Biochemist: A tryptophan sits among the helices and strands that form this site on a NIPSNAP domain-containing protein from Bacteroidota.

The target is: MKKAITNFAISFILLISGANISFAQTDRPYKDGPIWQVQFVHTKPGMTDLYLKNLSEGWIKQMRAAKDAGLIMDYKILSAEPASENDWDLLLMYEFKNYAMLDGAREKMEAIDKKVFNATPETQHSNAVSRNDLRTLQGGRLTQELDFK

The starting minibinder, 71 residues long, is: DLTEEEREAKREFEKDMDKLMAEVLGKILTDEEIDKIKEQGKKLIENSKDYKFLKKVLDGFVLEIYMQQII

The predicted pose of the binder on its target:
């Protein structure tokens, strides 16, 4: 968990850097589209199917409910051959309509989770720790679709 | 120099950032790691005046930390 938070903090700094790169002109060849939060996951050897089953009972239920509530537009899991032994092999992705949807999004997601899961914060933490046997979290990145004209 | 609207947005962003540092990152990272993040972030933030946008990005980061308990 510390590595993933550290990697995500580095990714957050990189996102701020991208926000400072000004190309916001009215005559651009594209429009800003929806945004995707992408999570990079490395499954441990032999554990991929167990991790995917765990996702079906947790994150997928959360994503389905968040989509039904209109908080997110869609969600995806992409599977890939890792570029090296310790590289990611799953992307867990969810899509917001625009940056305004991020306002208070944690609280909105917590509210969805109370409806979907019957778990205390302590149980959620314990479940997160036990998932370390199945995979390593490698951070995330907030991305944006560019809709070319 | 910042307008009053920009100063208010900056105060709100800094308030949310301080809360994140104290309540979440301070429990996971060393003081040295936090100081490095603050210094790098300060440099980038000083080059940007769009604090309303930065606050949205920060809210996304706060959500992402929460999501790590689920994935």
């Amino acid at each position: 968990m510390k590595k993933a938070i550290t990697n995500f903090a580095i990714s957050f700094i990189l996102l701020i850097s991208g926000a400072n790169i000004s190309f916001a002109q009215t005559d651009r060849p594209y429009k800003d589209g929806p945004i995707w939060q992408v999570q990079f996951v490395h499954t441990k050897p032999g554990m991929t199917d167990l991790y995917l089953k765990n996702l079906s009972e947790g994150w997928i239920k959360q994503m389905r409910a968040a989509k039904d509530a209109g908080l997110i537009m869609d969600y995806k899991i992409l599977s890939a051959e890792p570029a090296s032994e310790n590289d990611w092999d799953l992307l867990l992705m969810y899509e917001f309509k625009n940056y305004a949807m991020l306002d208070g999004a944690r609280e909105k997601m917590e509210a969805i989770d109370k409806k979907v899961f019957n778990a205390t914060p302590e149980t959620q933490h314990s479940n997160a720790v036990s998932r370390n046997d199945l995979r390593t979290l490698q951070g995330g990145r907030l991305t944006q679709e560019l809709d070319f004209k | 120099d910042l307008t009053e609207e920009e100063r208010e947005a900056k105060r709100e962003f800094e308030k949310d950032m301080d809360k994140l540092m104290a309540e979440v990152l301070g429990k996971i990272l060393t003081d040295e790691e936090i100081d490095k993040i603050k210094e790098q972030g300060k440099k980038l933030i000083e080059n940007s005046k769009d604090y309303k946008f930065l606050k949205k990005v920060l809210d996304g980061f706060v959500l992402e930390i929460y999501m790590q308990q689920i994935i």

Structural biologist: All structures and binding effects here are computed, not measured, and may be mistaken. Each round makes swaps in the parent, the best binder so far.

Biochemist: Binder Phe53 touches target Ala19 and Tyr99, and binder Gln69 makes a backbone hydrogen bond to target Arg131. What do F53P and Q69M do to affinity?

Structural biologist: They reduce predicted affinity. Met69 keeps the bond, but Pro53 has no lasting contact and may disturb the binder's third helix.

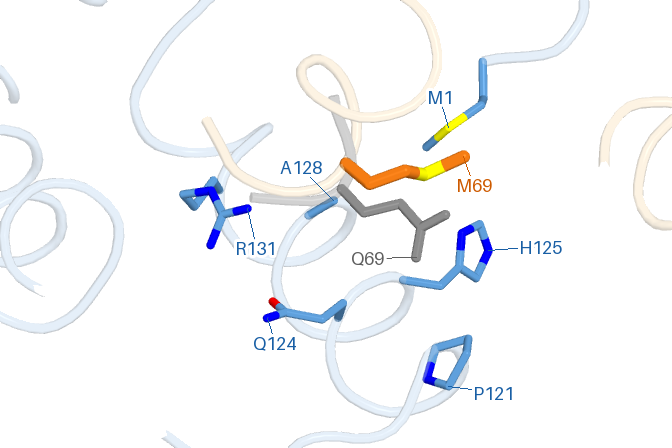
Q69M, with the old side chain gray, the new orange, and target residues including His125 and Arg131 blue. Throughout, dashed lines are the polar contacts of just the one model drawn; the text goes by what most predictions agree on, which may be fewer bonds.

Biochemist: Characterise I45H with F61I. Ile45 has no regular partner; Phe61 rests on target Phe8, Ala9 and Phe12.

Structural biologist: Unfavourable: predicted binding suffers. The binder's placement becomes uncertain, perhaps for want of aromatic packing.

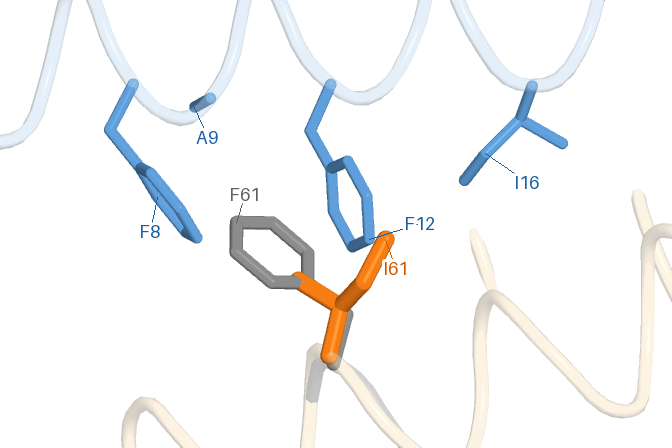
F61I beside target Phe8, Ala9 and Phe12.

Biochemist: Lys56 forms a salt bridge with target Asp103. Would K56E, with Q69M again, leave binding unaffected?

Structural biologist: No, predicted binding drops sharply, and no reliable complex emerges. Glu56 plausibly repels that aspartate.

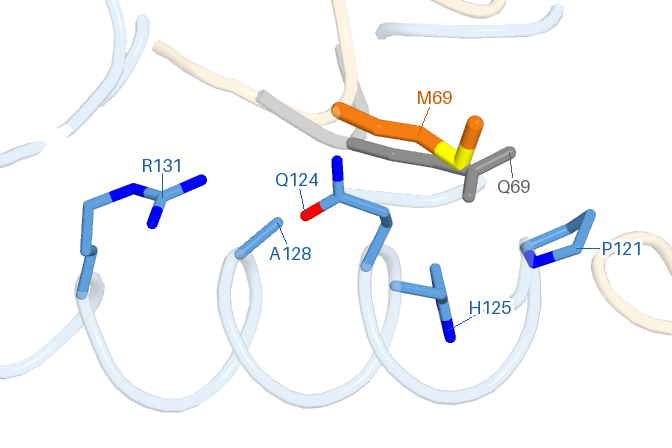
Q69M near target His125, Ala128 and Arg131.

Biochemist: Met67 touches target Gln62 and Tyr94, while Gln68 meets target Leu137. What do M67Q and Q68R do?

Structural biologist: They lower modelled affinity. Gln67 hydrogen-bonds to target Gln62 and Arg68 still meets Leu137, but losing methionine's packing against Tyr94 may be costly.

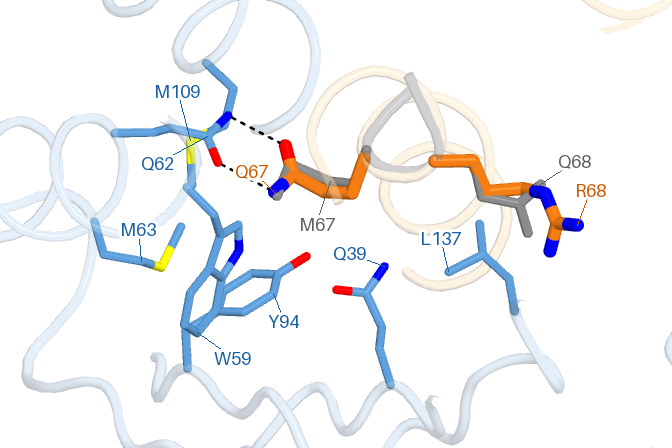
M67Q and Q68R with target Gln62, Tyr94 and Leu137.

Biochemist: Characterise M67S, at that same methionine, with L29A, whose leucine touches target Lys2.

Structural biologist: Strongly unfavourable in the prediction, with no settled arrangement. Serine is probably too small and polar to replace methionine.

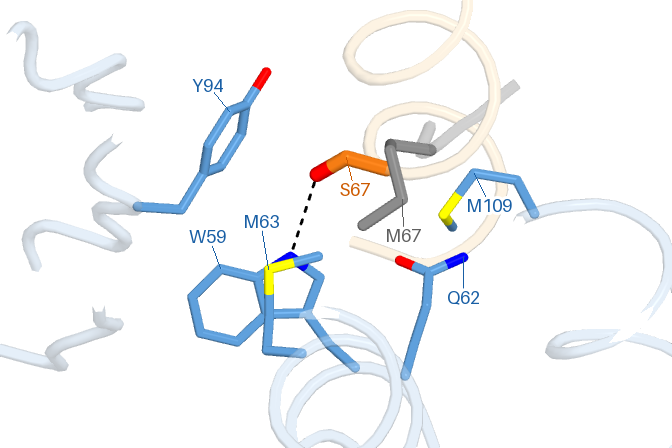
M67S among target Trp59, Gln62 and Tyr94.

Biochemist: Tyr66 lies along a target helix, hydrogen-bonding to its Asp113. Would Y66F, plus F61L beside the target's phenylalanines, leave binding unaffected?

Structural biologist: No, expected binding drops. The geometry is unresolved, though Phe66 necessarily lacks the hydroxyl for that bond.

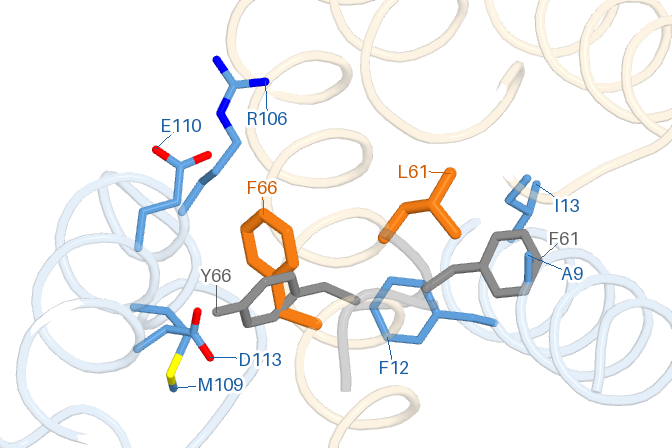
Y66F and F61L with target Phe12, Met109 and Asp113.

Biochemist: What about F53Y and F61G, replacing the rings against target Tyr99 and Phe12 respectively?

Structural biologist: Predicted affinity falls steeply, leaving no dependable pose. Glycine removes the side chain and may also loosen the helix.

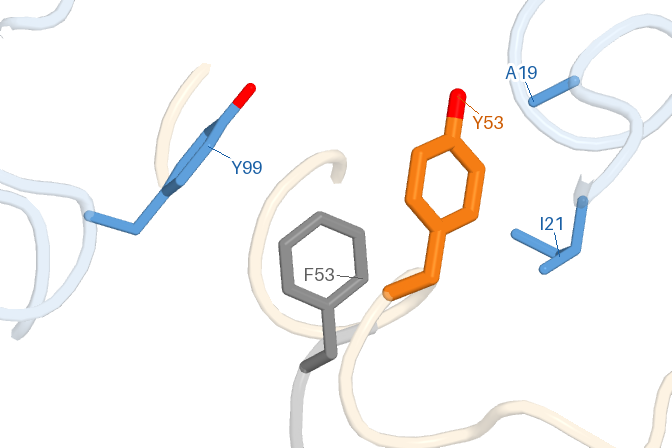
F53Y near target Ala19 and Tyr99.

Biochemist: Characterise N47S with Y66R. Asn47 grazes target Asn20; Tyr66 lies against target Arg106 and Met109.

Structural biologist: Very unfavourable for computed binding. No trustworthy contacts emerge, but arginine may substitute poorly for a ring beside the target's positive Arg106.

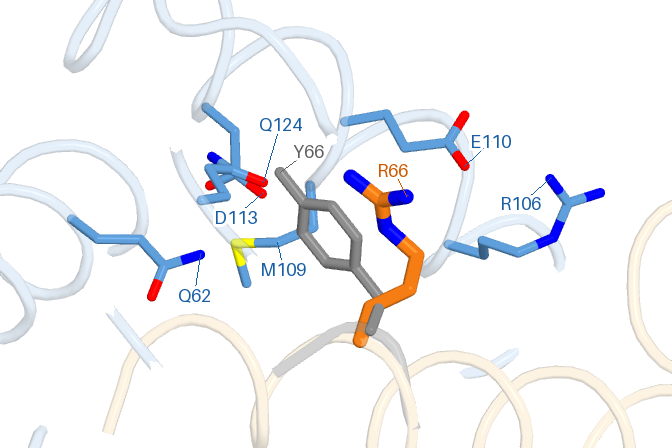
Y66R beside target Arg106, Met109 and Asp113.

Biochemist: Leu58 touches target Phe12, and Ile65 target Ile5. Would L58Q and I65E leave binding unaffected?

Structural biologist: No, predicted binding drops greatly, and the binder finds no clear position. Polar side chains presumably suit those greasy partners poorly.

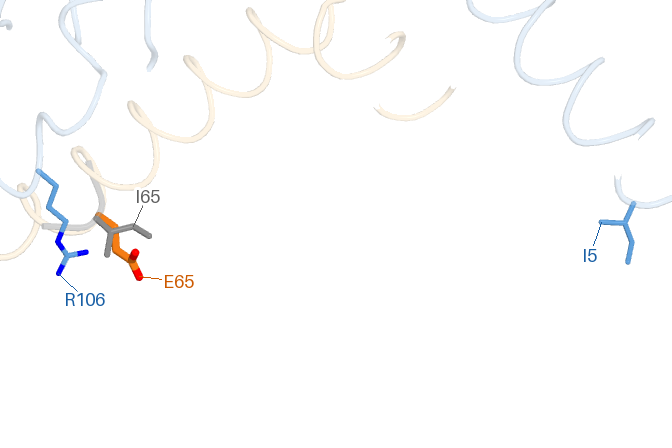
I65E near target Ile5 and Arg106.

Biochemist: Leu63 nestles among target Tyr94, Phe96 and Met109. What does L63A do, together with Q68E beside target Leu137?

Structural biologist: The pair greatly reduces modelled affinity. Placement is doubtful, but alanine would likely leave that pocket underfilled.

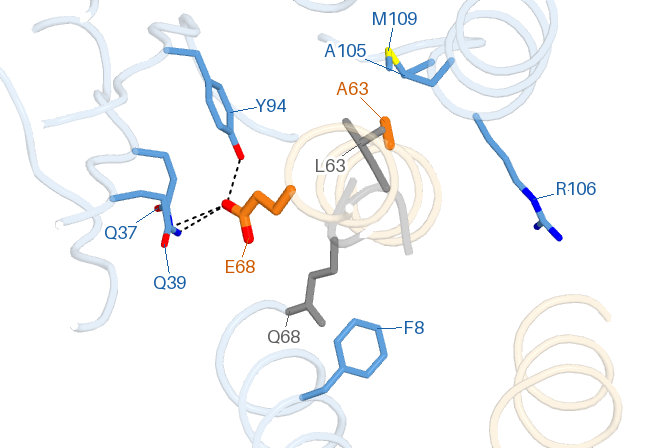
L63A and Q68E with target Gln39, Tyr94 and Met109.

Biochemist: Characterise M17Y with L29M. Met17 touches target Phe12, and Leu29 target Lys2.

Structural biologist: Neutral: predicted binding is about the same, so the starting design remains the parent. Tyr17 keeps its partner, while Met29 only brushes Lys2, suggesting that contact matters little.

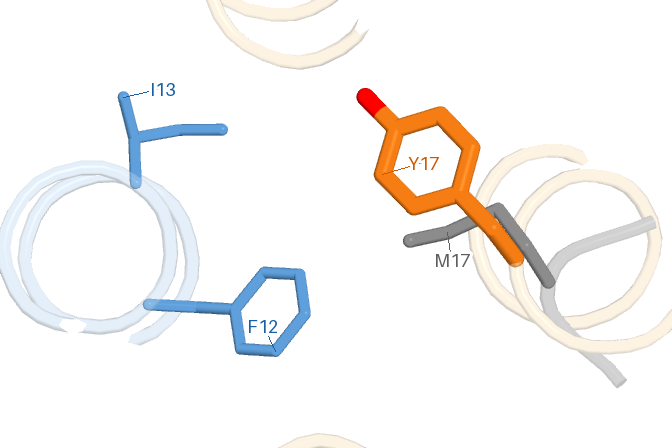
M17Y beside target Phe12 and Ile13.

Biochemist: Glu64 touches target Phe8 and Gln37 and hydrogen-bonds to Gln39 and Tyr94. Would E64L, with M17K beside target Phe12, leave binding unaffected?

Structural biologist: No, predicted binding rises greatly, and this becomes the parent. Leu64 lies against target Gln37, Gln39, Gly140 and Arg141, with a backbone hydrogen bond to Gln39; Lys17 has no steady partner. The binder shifts, its first residues reaching target Asp32. Removing a partly buried charge may help, though neither swap is tested alone.

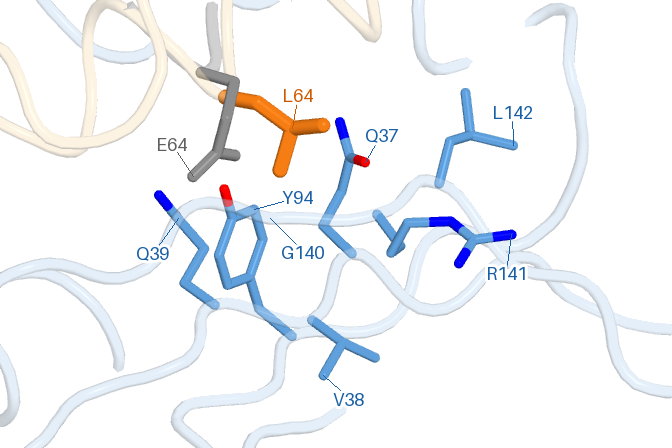
E64L among target Gln37, Gln39, Gly140 and Arg141.

Biochemist: In this parent, Asp31 makes a backbone hydrogen bond to target Arg106 and sits near Glu110, while Leu63 occupies its pocket. What do D31R and L63Y do?

Structural biologist: They sharply reduce expected affinity. Arg31 gains a salt bridge to target Glu110, but the binder moves and Tyr63 loses target Tyr94 and Phe96. The ring may be too bulky.

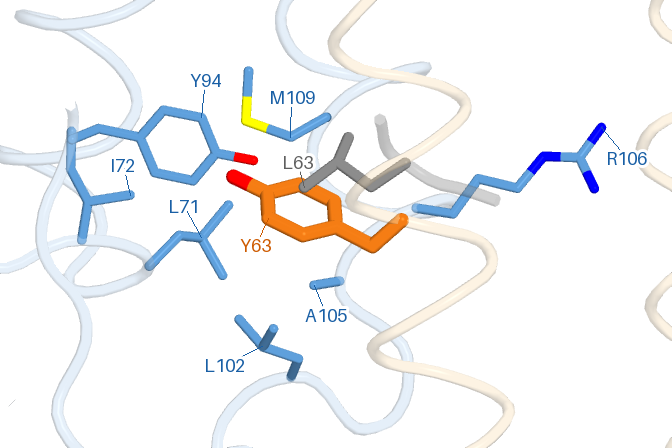
L63Y with target Tyr94, Leu102 and Met109.

Biochemist: Characterise L63I in that pocket with E4K, whose glutamate pairs with target Arg28.

Structural biologist: Predicted binding suffers badly. The pose changes, Lys4 loses the salt bridge, and Ile63 meets target Leu102 instead of Tyr94 and Phe96. Branching nearer the backbone may spoil the fit.

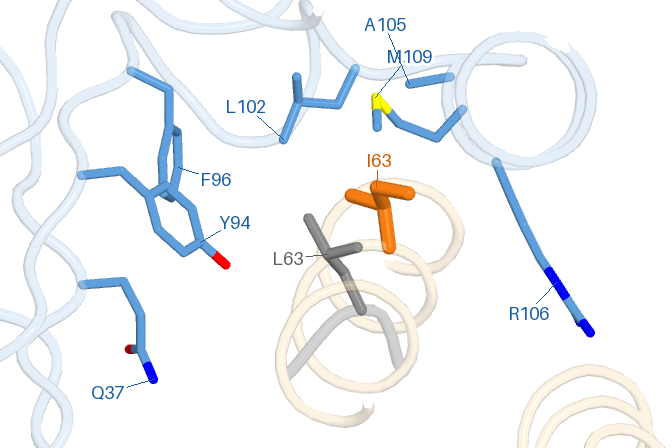
L63I among target Tyr94, Phe96 and Leu102.

Biochemist: Leu2 touches target Tyr99 and makes a backbone hydrogen bond to Asp32. Would L2F with L63I leave binding unaffected?

Structural biologist: No, computed binding drops steeply. The binder shifts, Phe2 has no stable contact, and Ile63 again misses the pocket's rings. That repetition suggests leucine's shape matters.

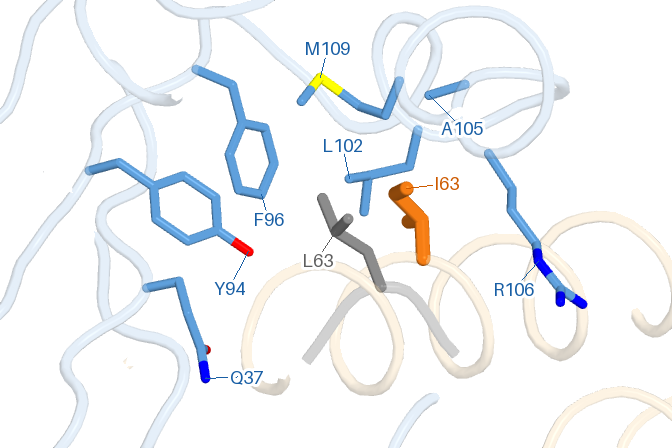
L63I near target Phe96, Ala105 and Met109.

Biochemist: What do E4T and Q68F do, given that Glu4 pairs with target Arg28 and Gln68 touches target Leu137?

Structural biologist: They greatly reduce predicted affinity. Phe68 reaches target Gln39, Leu137 and Gly139, but the binder moves, losing links to target Arg28 and Asp32. Those losses may outweigh the added packing.

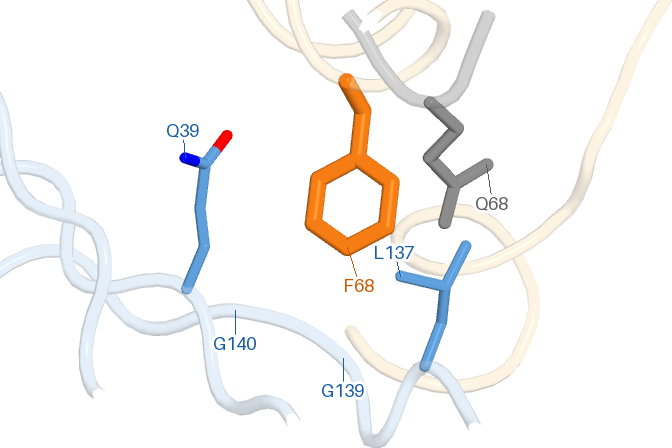
Q68F beside target Gln39, Leu137 and Gly139.

Biochemist: Characterise L64Q with Q68M. Leu64 lies against target Gln37 and Gln39, and Gln68 against target Leu137.

Structural biologist: Favourable: modelled binding improves, giving a new parent. Gln64 keeps much of the packing and adds a hydrogen bond to target Gln37, while Met68 stays on Leu137. Binder Lys17 now bonds to the backbone of target Gly140. Plausibly, glutamine offers polarity without glutamate's charge, and methionine suits its greasy partner.

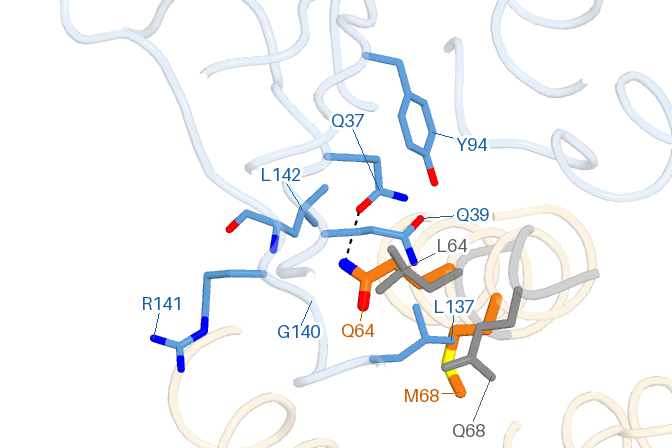
L64Q and Q68M with target Gln37, Gln39 and Leu137.

Biochemist: Ala9 has no consistent partner, and Glu14 just skims target Arg141 and Leu142. Would A9D and E14R leave binding unaffected?

Structural biologist: No, predicted binding drops. Neither new residue holds a target contact, so the contacts offer no clear explanation.

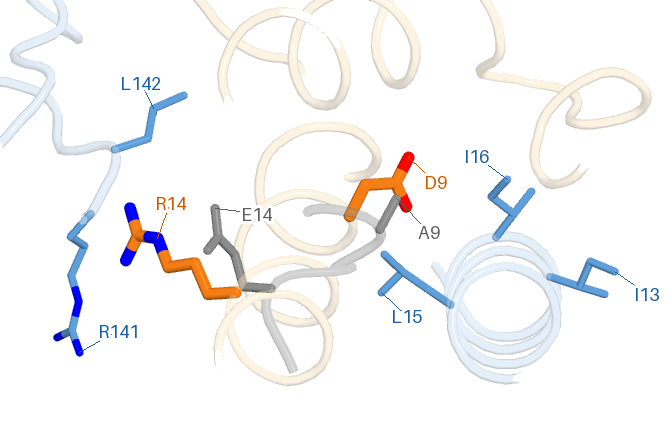
A9D and E14R with target Leu15, Arg141 and Leu142.

Biochemist: Which design comes out best overall?

Structural biologist: The one carrying M17K, E64Q and Q68M, predicted to bind far better than the start: DLTEEEREAKREFEKDKDKLMAEVLGKILTDEEIDKIKEQGKKLIENSKDYKFLKKVLDGFVLQIYMMQII

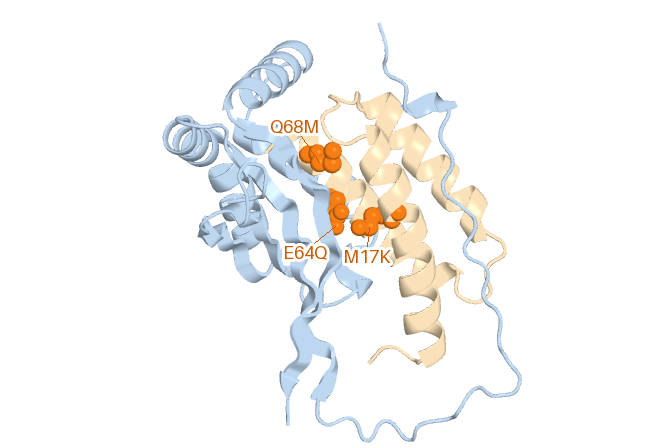
The final complex, with the target pale blue, the binder pale orange, and the side chains changed by M17K, E64Q and Q68M as orange spheres.

Biochemist: So what does this target want from a binder?

Structural biologist: The predictions favour an interface carried by the binder's third helix, although paired swaps leave individual contributions uncertain. They favour Leu63 against target Tyr94 and Phe96, Tyr66 bonding to target Asp113, and hydrophobic Met67 against target Trp59. Facing the strands, they prefer an uncharged residue at 64, with Gln64 and flexible Met68 the best pairing tried.

At the binder's ends, Glu4 pairs with target Arg28 and Leu2 bonds to target Asp32, while Ile71, never varied, rests on target Trp59. The predictions discourage shrinking, enlarging or rebranching Leu63, making 67 polar, reversing Lys56's charge, or putting proline or glycine in place of the third helix's phenylalanines.